A Helical Minibinder Against a CoA-Binding Domain

The site on this CoA-binding domain-containing protein from Clostridiaceae poses a problem of mixed chemistry. Its loops and helices present nonpolar side chains among exposed backbone groups, lysines and glutamates. A binder must cover the nonpolar patches while either pairing with the polar groups or leaving them in water. Every effect on binding described here, like every structure, is computed rather than measured.

Target sequence: MEISEFKSKKIWAVVGSIHNKEKFAYKIYKFLQEKGYIVYPVDPSGKSIDGKKSYTSLLELPEIPDAVDMVINPVKGVEYINQIKQLEIKYLWFQPGAESMELIERASSSGINVVYNKCVLVEFK

Starting binder, 89 residues: MLQEMRRRMLEYARKHGSPESIRIINELVDLIEAIEKGELKHEELSSEAADDLIEAKWLMQIFMKEPEVFPLLIRKADAFVRKVRAARQ

Co-folded model of the target and the binder:
Amino acid sequence: MEISEFKSKKIWAVVGSIHNKEKFAYKIYKFLQEKGYIVYPVDPSGKSIDGKKSYTSLLELPEIPDAVDMVINPVKGVEYINQIKQLEIKYLWFQPGAESMELIERASSSGINVVYNKCVLVEFK
Amino acid sequence: MLQEMRRRMLEYARKHGSPESIRIINELVDLIEAIEKGELKHEELSSEAADDLIEAKWLMQIFMKEPEVFPLLIRKADAFVRKVRAARQ
């Protein structure tokens, strides 16, 4: 099952406004950490998260994640799709509202395994 | 899935919500459908509206299992709908 392949990945990046504890990007970040995943926070603002520095791009991460959870609107998300392709990351999960038909097509045509319109909080329970 | 979520949200709103919440649910779902059909482009949304949509769609999926999030869902849906309405005037 495609979702089971995502669950088996150990190193994740979450892309979104993770610095804001009121938003779902933060909740997803904490949820995946609590599930035992290694999770890198990628926040375009560069603001600290729980007193720790975040990254502004996937290219700056200390290791290449196995999977990316996208929690950023699709206009801003295009930059990160390009980075995912450049790093040859093969597992991409769009949280509901982070996808567009264009972004899904761009990722899928590059051989990336894409999930969209599903929430990790629901599926990874 | 979207039609089932609309049905569940409306059913809950009739029992626990208000006429305003029913209108907000219908406008939210209509706008989501317009986006899915390409009638409303993501580029036409302000960044703030697009962010509200992410939050609202999250809460719709959570609502299916945890109806107690309904008030927050309505607030986020209302914020999205109002921003889209303001931009199209």
């Amino acid at each position: 099952m495609e979702i089971s392949e995502f669950k088996s990945k150990k190193i994740w990046a979450v892309v979104g406004s993770i610095h804001n504890k009121e938003k779902f990007a933060y909740k997803i970040y904490k949820f995946l950490q609590e599930k035992g995943y290694i999770v890198y926070p990628v926040d375009p603002s560069g603001k600290s998260i729980d007193g720790k520095k975040s990254y502004t791009s996937l290219l700056e991460l200390p290791e290449i994640p196995d999977a990316v959870d996208m929690v950023i609107n699709p206009v801003k998300g295009v930059e990160y799709i390009n980075q995912i392709k450049q790093l040859e990351i093969k597992y991409l999960w769009f949280q509901p509202g982070a996808e567009s038909m264009e972004l899904i097509e761009r990722a899928s045509s590059s051989g990336i395994n894409v999930v969209y319109n599903k929430c990790v909080l629901v599926e990874f329970k | 899935m979207l039609q089932e979520m609309r049905r569940r949200m409306l059913e809950y709103a009739r029992k626990h919500g208000s006429p305003e919440s029913i209108r907000i649910i219908n406008e939210l779902v209509d706008l989501i459908e317009a986006i899915e059909k390409g009638e409303l482009k993501h580029e036409e949304l302000s960044s703030e509206a697009a962010d509200d949509l992410i939050e609202a769609k999250w809460l719709m999926q959570i609502f299916m299992k945890e109806p107690e999030v309904f008030p927050l869902l309505i607030r986020k849906a209302d914020a999205f709908v109002r921003k889209v309405r303001a931009a199209r005037q």

The binder meets the site mainly through its third helix and the preceding loop. Each round makes a change to the parent, the best design so far.

Round 1. Changing binder alanine 50 to threonine gives a design that ranks worse than the parent. Ala50, in the third helix, rests against target Asn73, and the variant has no reliably predicted binding position. Threonine's branched side chain may crowd this spot or suit the helix less well. Alanine stays.

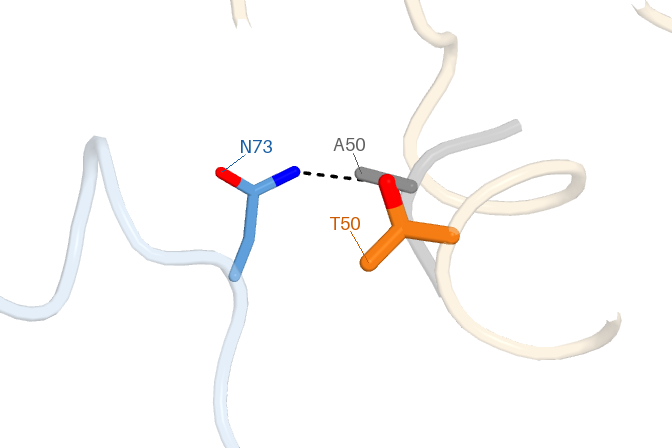
Alanine 50 to threonine beside target Asn73, with the old side chain gray, the new one orange and the target blue. Each close-up shows one of several predicted models, with close polar atoms joined by dashes; the text follows the consensus of the predictions, so the two can differ.

Round 2. With binder aspartate 51 changed to serine, the design scores far below the parent. Asp51 forms a salt bridge from the third helix to target Lys23, whereas the variant cannot be placed with confidence. Short, neutral serine is probably a poor substitute for a carboxylate in these polar surroundings, and aspartate is kept.

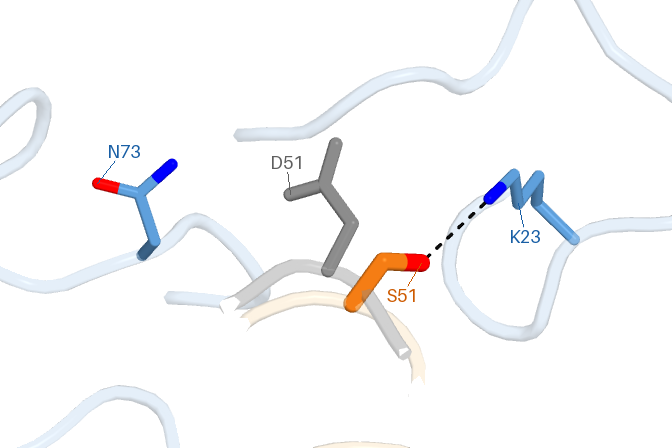
Aspartate 51 to serine, with target Lys23 and Asn73.

Round 3. The change of binder glutamate 43 to leucine ranks far worse. This loop glutamate lies near target Glu102, so removing its charge might be expected to relieve repulsion. Yet no dependable complex emerges, and the contacts do not explain why. Glutamate remains.

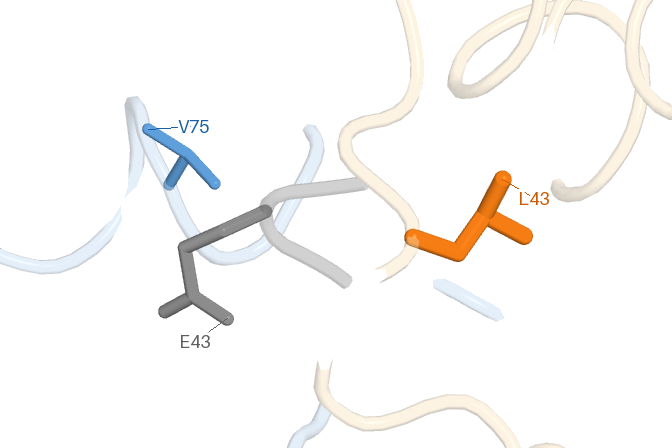
Glutamate 43 to leucine, laid onto the parent's pose, with target Val75.

Round 4. Binder histidine 42 changes to glycine, and the result scores far below the parent. From the loop, His42 touches target Pro74 and Ser100 and hydrogen bonds to the backbone of Glu99. Glycine removes the side chain and may loosen the loop, which could explain why the variant's placement is uncertain. Histidine is retained.

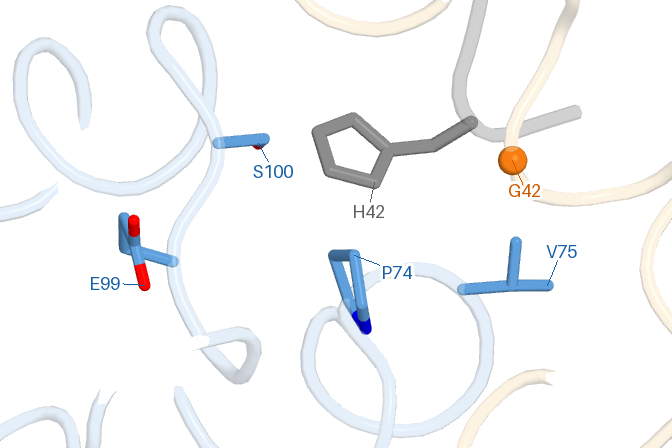
Histidine 42 to glycine, with target Pro74, Val75, Glu99 and Ser100.

Round 5. Changing binder isoleucine 54 to glycine ranks far worse. Ile54 projects from the third helix onto target Val71, Ile72, Asn73 and Gly97, and without it no convincing arrangement is predicted. Lost nonpolar burial and a less stable helix are both plausible causes. The parent stands.

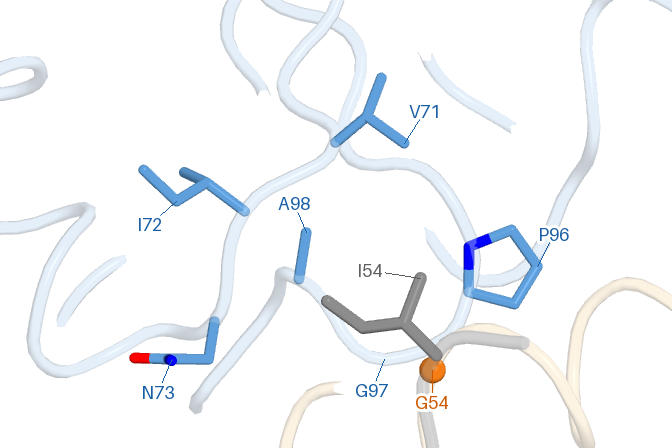
Isoleucine 54 to glycine, with target Val71 to Asn73 and Pro96 to Ala98.

Round 6. When binder glutamate 55 changes to tyrosine, the design scores far below the parent. Glu55, also in the third helix, lies against target Lys23 and Phe24 and hydrogen bonds to the Phe24 backbone. The variant's contacts cannot be read reliably, but a bulky phenol seems unlikely to reproduce the carboxylate's fit. The change is dropped.

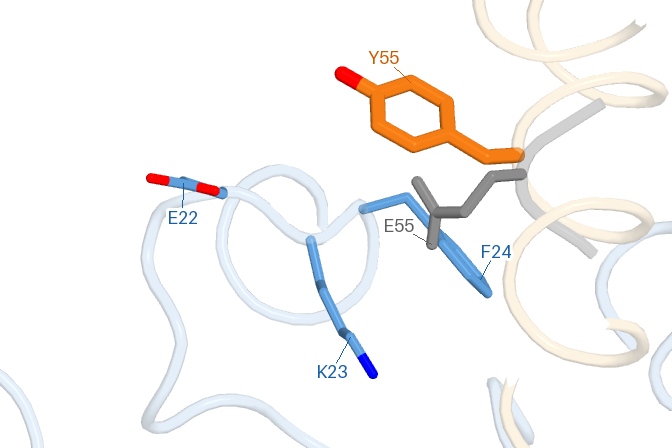
Glutamate 55 to tyrosine, with target Glu22, Lys23 and Phe24.

Round 7. The change of binder glutamate 55 to lysine ranks far worse. No trustworthy complex is predicted. Lysine cannot accept a hydrogen bond from the backbone of target Phe24, and it would bring positive charge toward target Lys23. Both changes here suggest a preference for an acid, and glutamate stays.

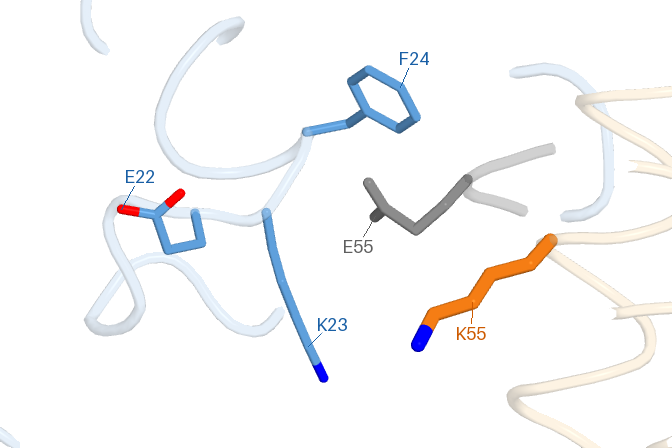
Glutamate 55 to lysine, with target Glu22, Lys23 and Phe24.

Round 8. With binder glutamine 61 changed to phenylalanine, the design scores far above the parent. Gln61, further along the third helix, hydrogen bonds to the backbone of target Asn117 and Cys119, whereas Phe61 lies against Pro96 and Asn117. Elsewhere, binder Lys57 gains contact with target Gly97, while binder His42 loses its bond to target Glu99 and binder Glu55 its packing against target Phe24. In this parent, covering the proline patch appears to be worth more than the lost hydrogen bonds. The variant becomes the parent.

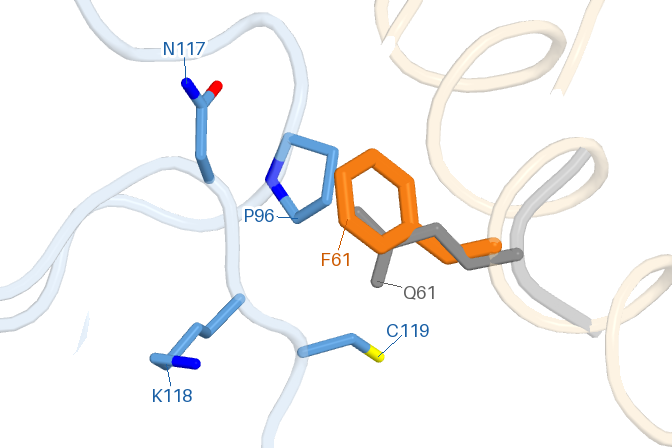
Glutamine 61 to phenylalanine, with target Pro96 and Asn117 to Cys119.

Round 9. Changing binder lysine 57 to serine leaves the ranking about the same. Lys57, in the third helix, touches target Pro96 and Gly97 and forms a salt bridge with Glu99; serine keeps only the proline contact. Binder Asp51 trades a hydrogen bond to target Asn73 for a salt bridge with Lys23, and binder Ser47 loses its bond to target Lys76. Either these shifts balance or the bridge to Glu99 adds little. Lysine is kept.

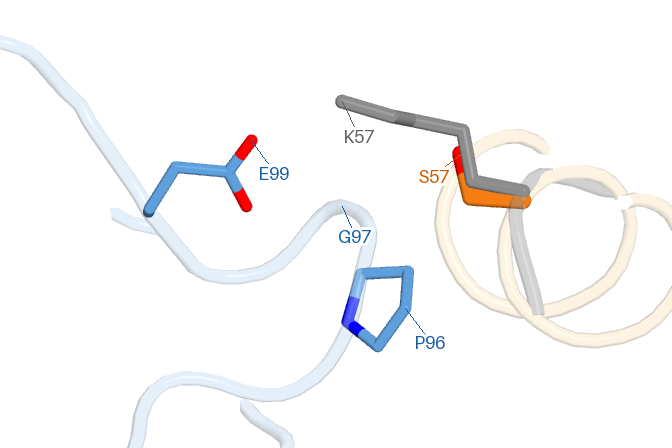
Lysine 57 to serine, with target Pro96, Gly97 and Glu99.

Round 10. Binder phenylalanine 61 changes to leucine, and the design ranks far worse. Leucine still reaches target Pro96 but not Asn117. Binder Lys57 also parts from target Gly97, and binder Trp58 and Ile62 from target Leu121. The penalty may therefore reflect how this whole stretch of helix sits, more than any single contact. Phenylalanine remains.

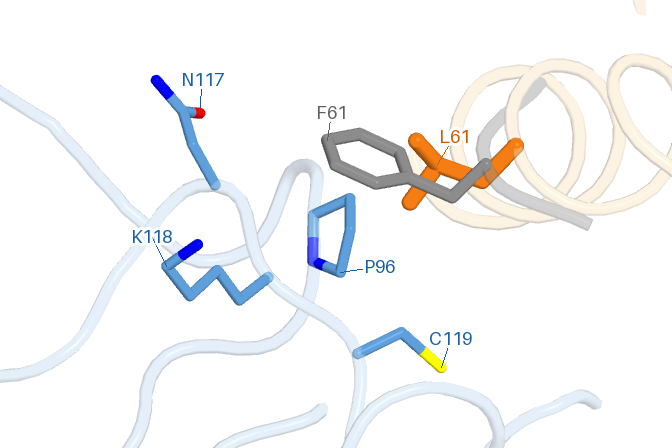
Phenylalanine 61 to leucine, with target Pro96 and Asn117 to Cys119.

Round 11. The change of binder tryptophan 58 to asparagine ranks better than the parent. Trp58, midway along the third helix, leans on target Phe24, Lys27 and Leu121. Asn58 keeps Phe24, touches Pro96, and hydrogen bonds to Gln95 and the Pro96 backbone. Binder Glu55 and Leu59 now meet target Phe24, and binder Asp51 pairs with target Lys23, although binder Ile62 leaves target Leu121. The small amide plausibly satisfies polar groups while letting its neighbours settle closer. This design, carrying Asn58 and Phe61, becomes the parent.

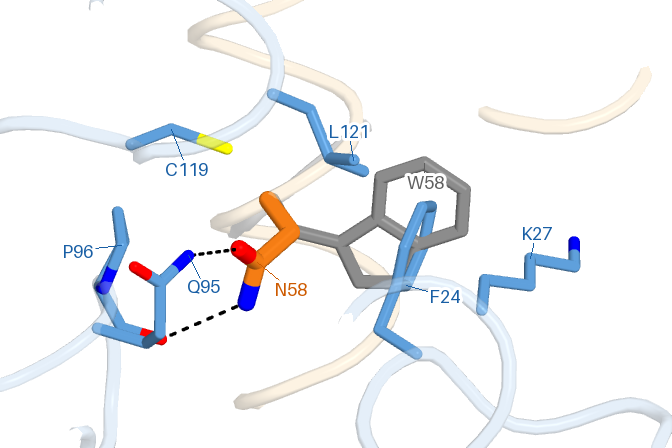
Tryptophan 58 to asparagine, with target Phe24, Lys27, Gln95, Pro96, Cys119 and Leu121.

Round 12. When binder isoleucine 54 changes to tyrosine, the result scores far below the parent. Tyrosine keeps target Val71 and Gly97 but exchanges Ile72 and Asn73 for Gln95 and Pro96, and binder His42 loses touch with target Ser100. Since glycine also fares badly, this patch seems to call for a nonpolar group of intermediate size. Isoleucine stays.

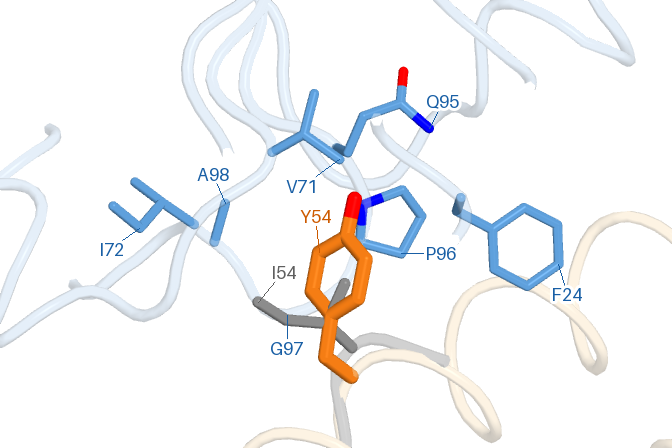
Isoleucine 54 to tyrosine, with target Phe24, Val71, Ile72 and Gln95 to Ala98.

Round 13. With binder lysine 57 changed to leucine, the design scores about level with the parent. Leucine holds the contact with target Pro96 and gives up Gly97 and the salt bridge to Glu99. As with serine, the ion pair appears dispensable, perhaps because water competes for both charges. The parent is unchanged.

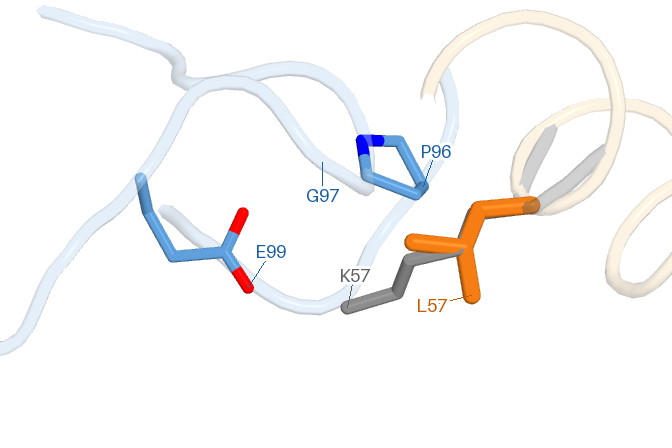
Lysine 57 to leucine, with target Pro96, Gly97 and Glu99.

Round 14. Changing binder phenylalanine 61 to histidine makes little difference to the ranking. In this parent Phe61 covers target Pro96, Asn117 and Lys118; histidine covers Pro96, Asn117 and Cys119 and hydrogen bonds to Asn117. The polar ring apparently serves about as well, but phenylalanine is carried forward.

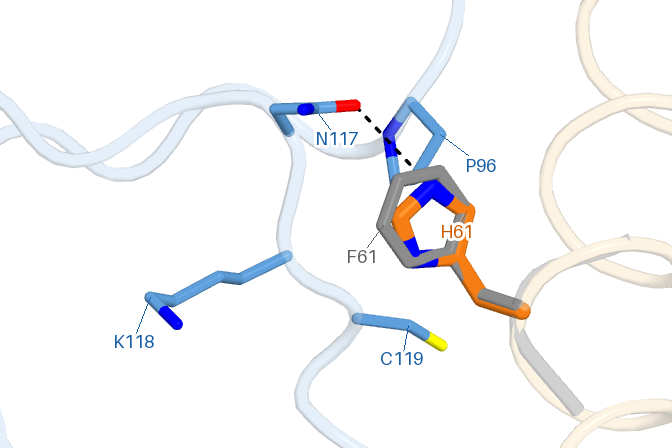
Phenylalanine 61 to histidine, with target Pro96 and Asn117 to Cys119.

Round 15. Binder phenylalanine 61 changes to valine, and the design ranks roughly alongside the parent. Of the ring's partners, valine reaches only target Pro96. Binder Ile62 gains target Cys119, while binder Lys65 loses target Val122. A ring is thus not essential here. Leucine's poor result occurs beside Trp58, so Asn58 may make position 61 more tolerant, though the rounds do not separate this from a difference between leucine and valine. Phenylalanine stays.

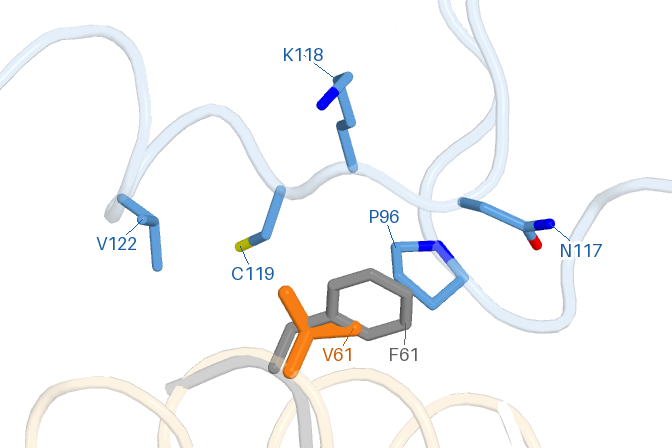
Phenylalanine 61 to valine, with target Pro96, Asn117 to Cys119 and Val122.

Round 16. The change of binder glutamate 55 to aspartate scores about the same as the parent. The shorter acid still touches target Phe24, loses the bond to its backbone, and forms a salt bridge with target Lys23. Binder Asp51 gives up its own bridge to that lysine, and the binder's Lys76 brings a like charge near it. Given the tyrosine and lysine results, negative charge seems to matter more here than the backbone bond. Glutamate is retained.

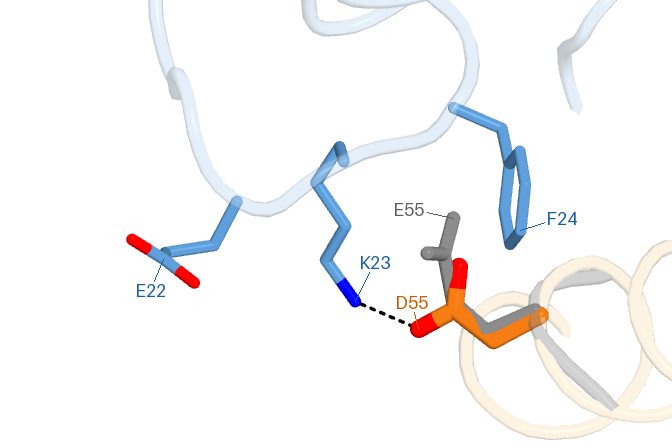
Glutamate 55 to aspartate, with target Glu22, Lys23 and Phe24.

The best design overall comes from round 11 and combines glutamine 61 to phenylalanine with tryptophan 58 to asparagine. It ranks far better than the start, and its interface is predicted with confidence.

Final binder: MLQEMRRRMLEYARKHGSPESIRIINELVDLIEAIEKGELKHEELSSEAADDLIEAKNLMFIFMKEPEVFPLLIRKADAFVRKVRAARQ

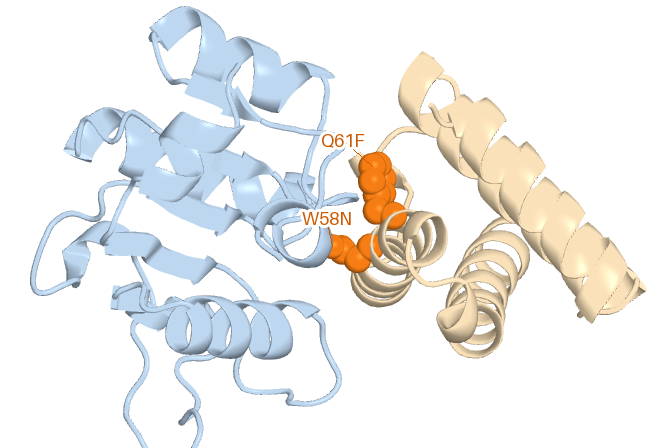
The final complex, with the target pale blue, the binder pale orange, and binder Asn58 and Phe61 as orange spheres.

Against this target, the predictions favor a helix that combines closely fitted packing with well-placed polar groups. Binder position 54 needs a medium nonpolar side chain such as isoleucine against target Val71 and Ile72. Acids suit positions 51 and 55 near target Lys23, with either length accepted at 55. At 58, a small amide that bonds to target Gln95 and the Pro96 backbone is preferred to tryptophan. Position 61 does well with phenylalanine over target Pro96, and histidine or valine is comparable when Asn58 is present. Position 57 is permissive.

The predictions also favor keeping binder Ala50 and the loop residues His42 and Glu43, the last for reasons that remain unclear. The changes they advise against are glycine at 42 or 54, leucine at 43, threonine at 50, serine at 51, tyrosine at 54 or 55, lysine at 55 and, at least beside Trp58, leucine at 61.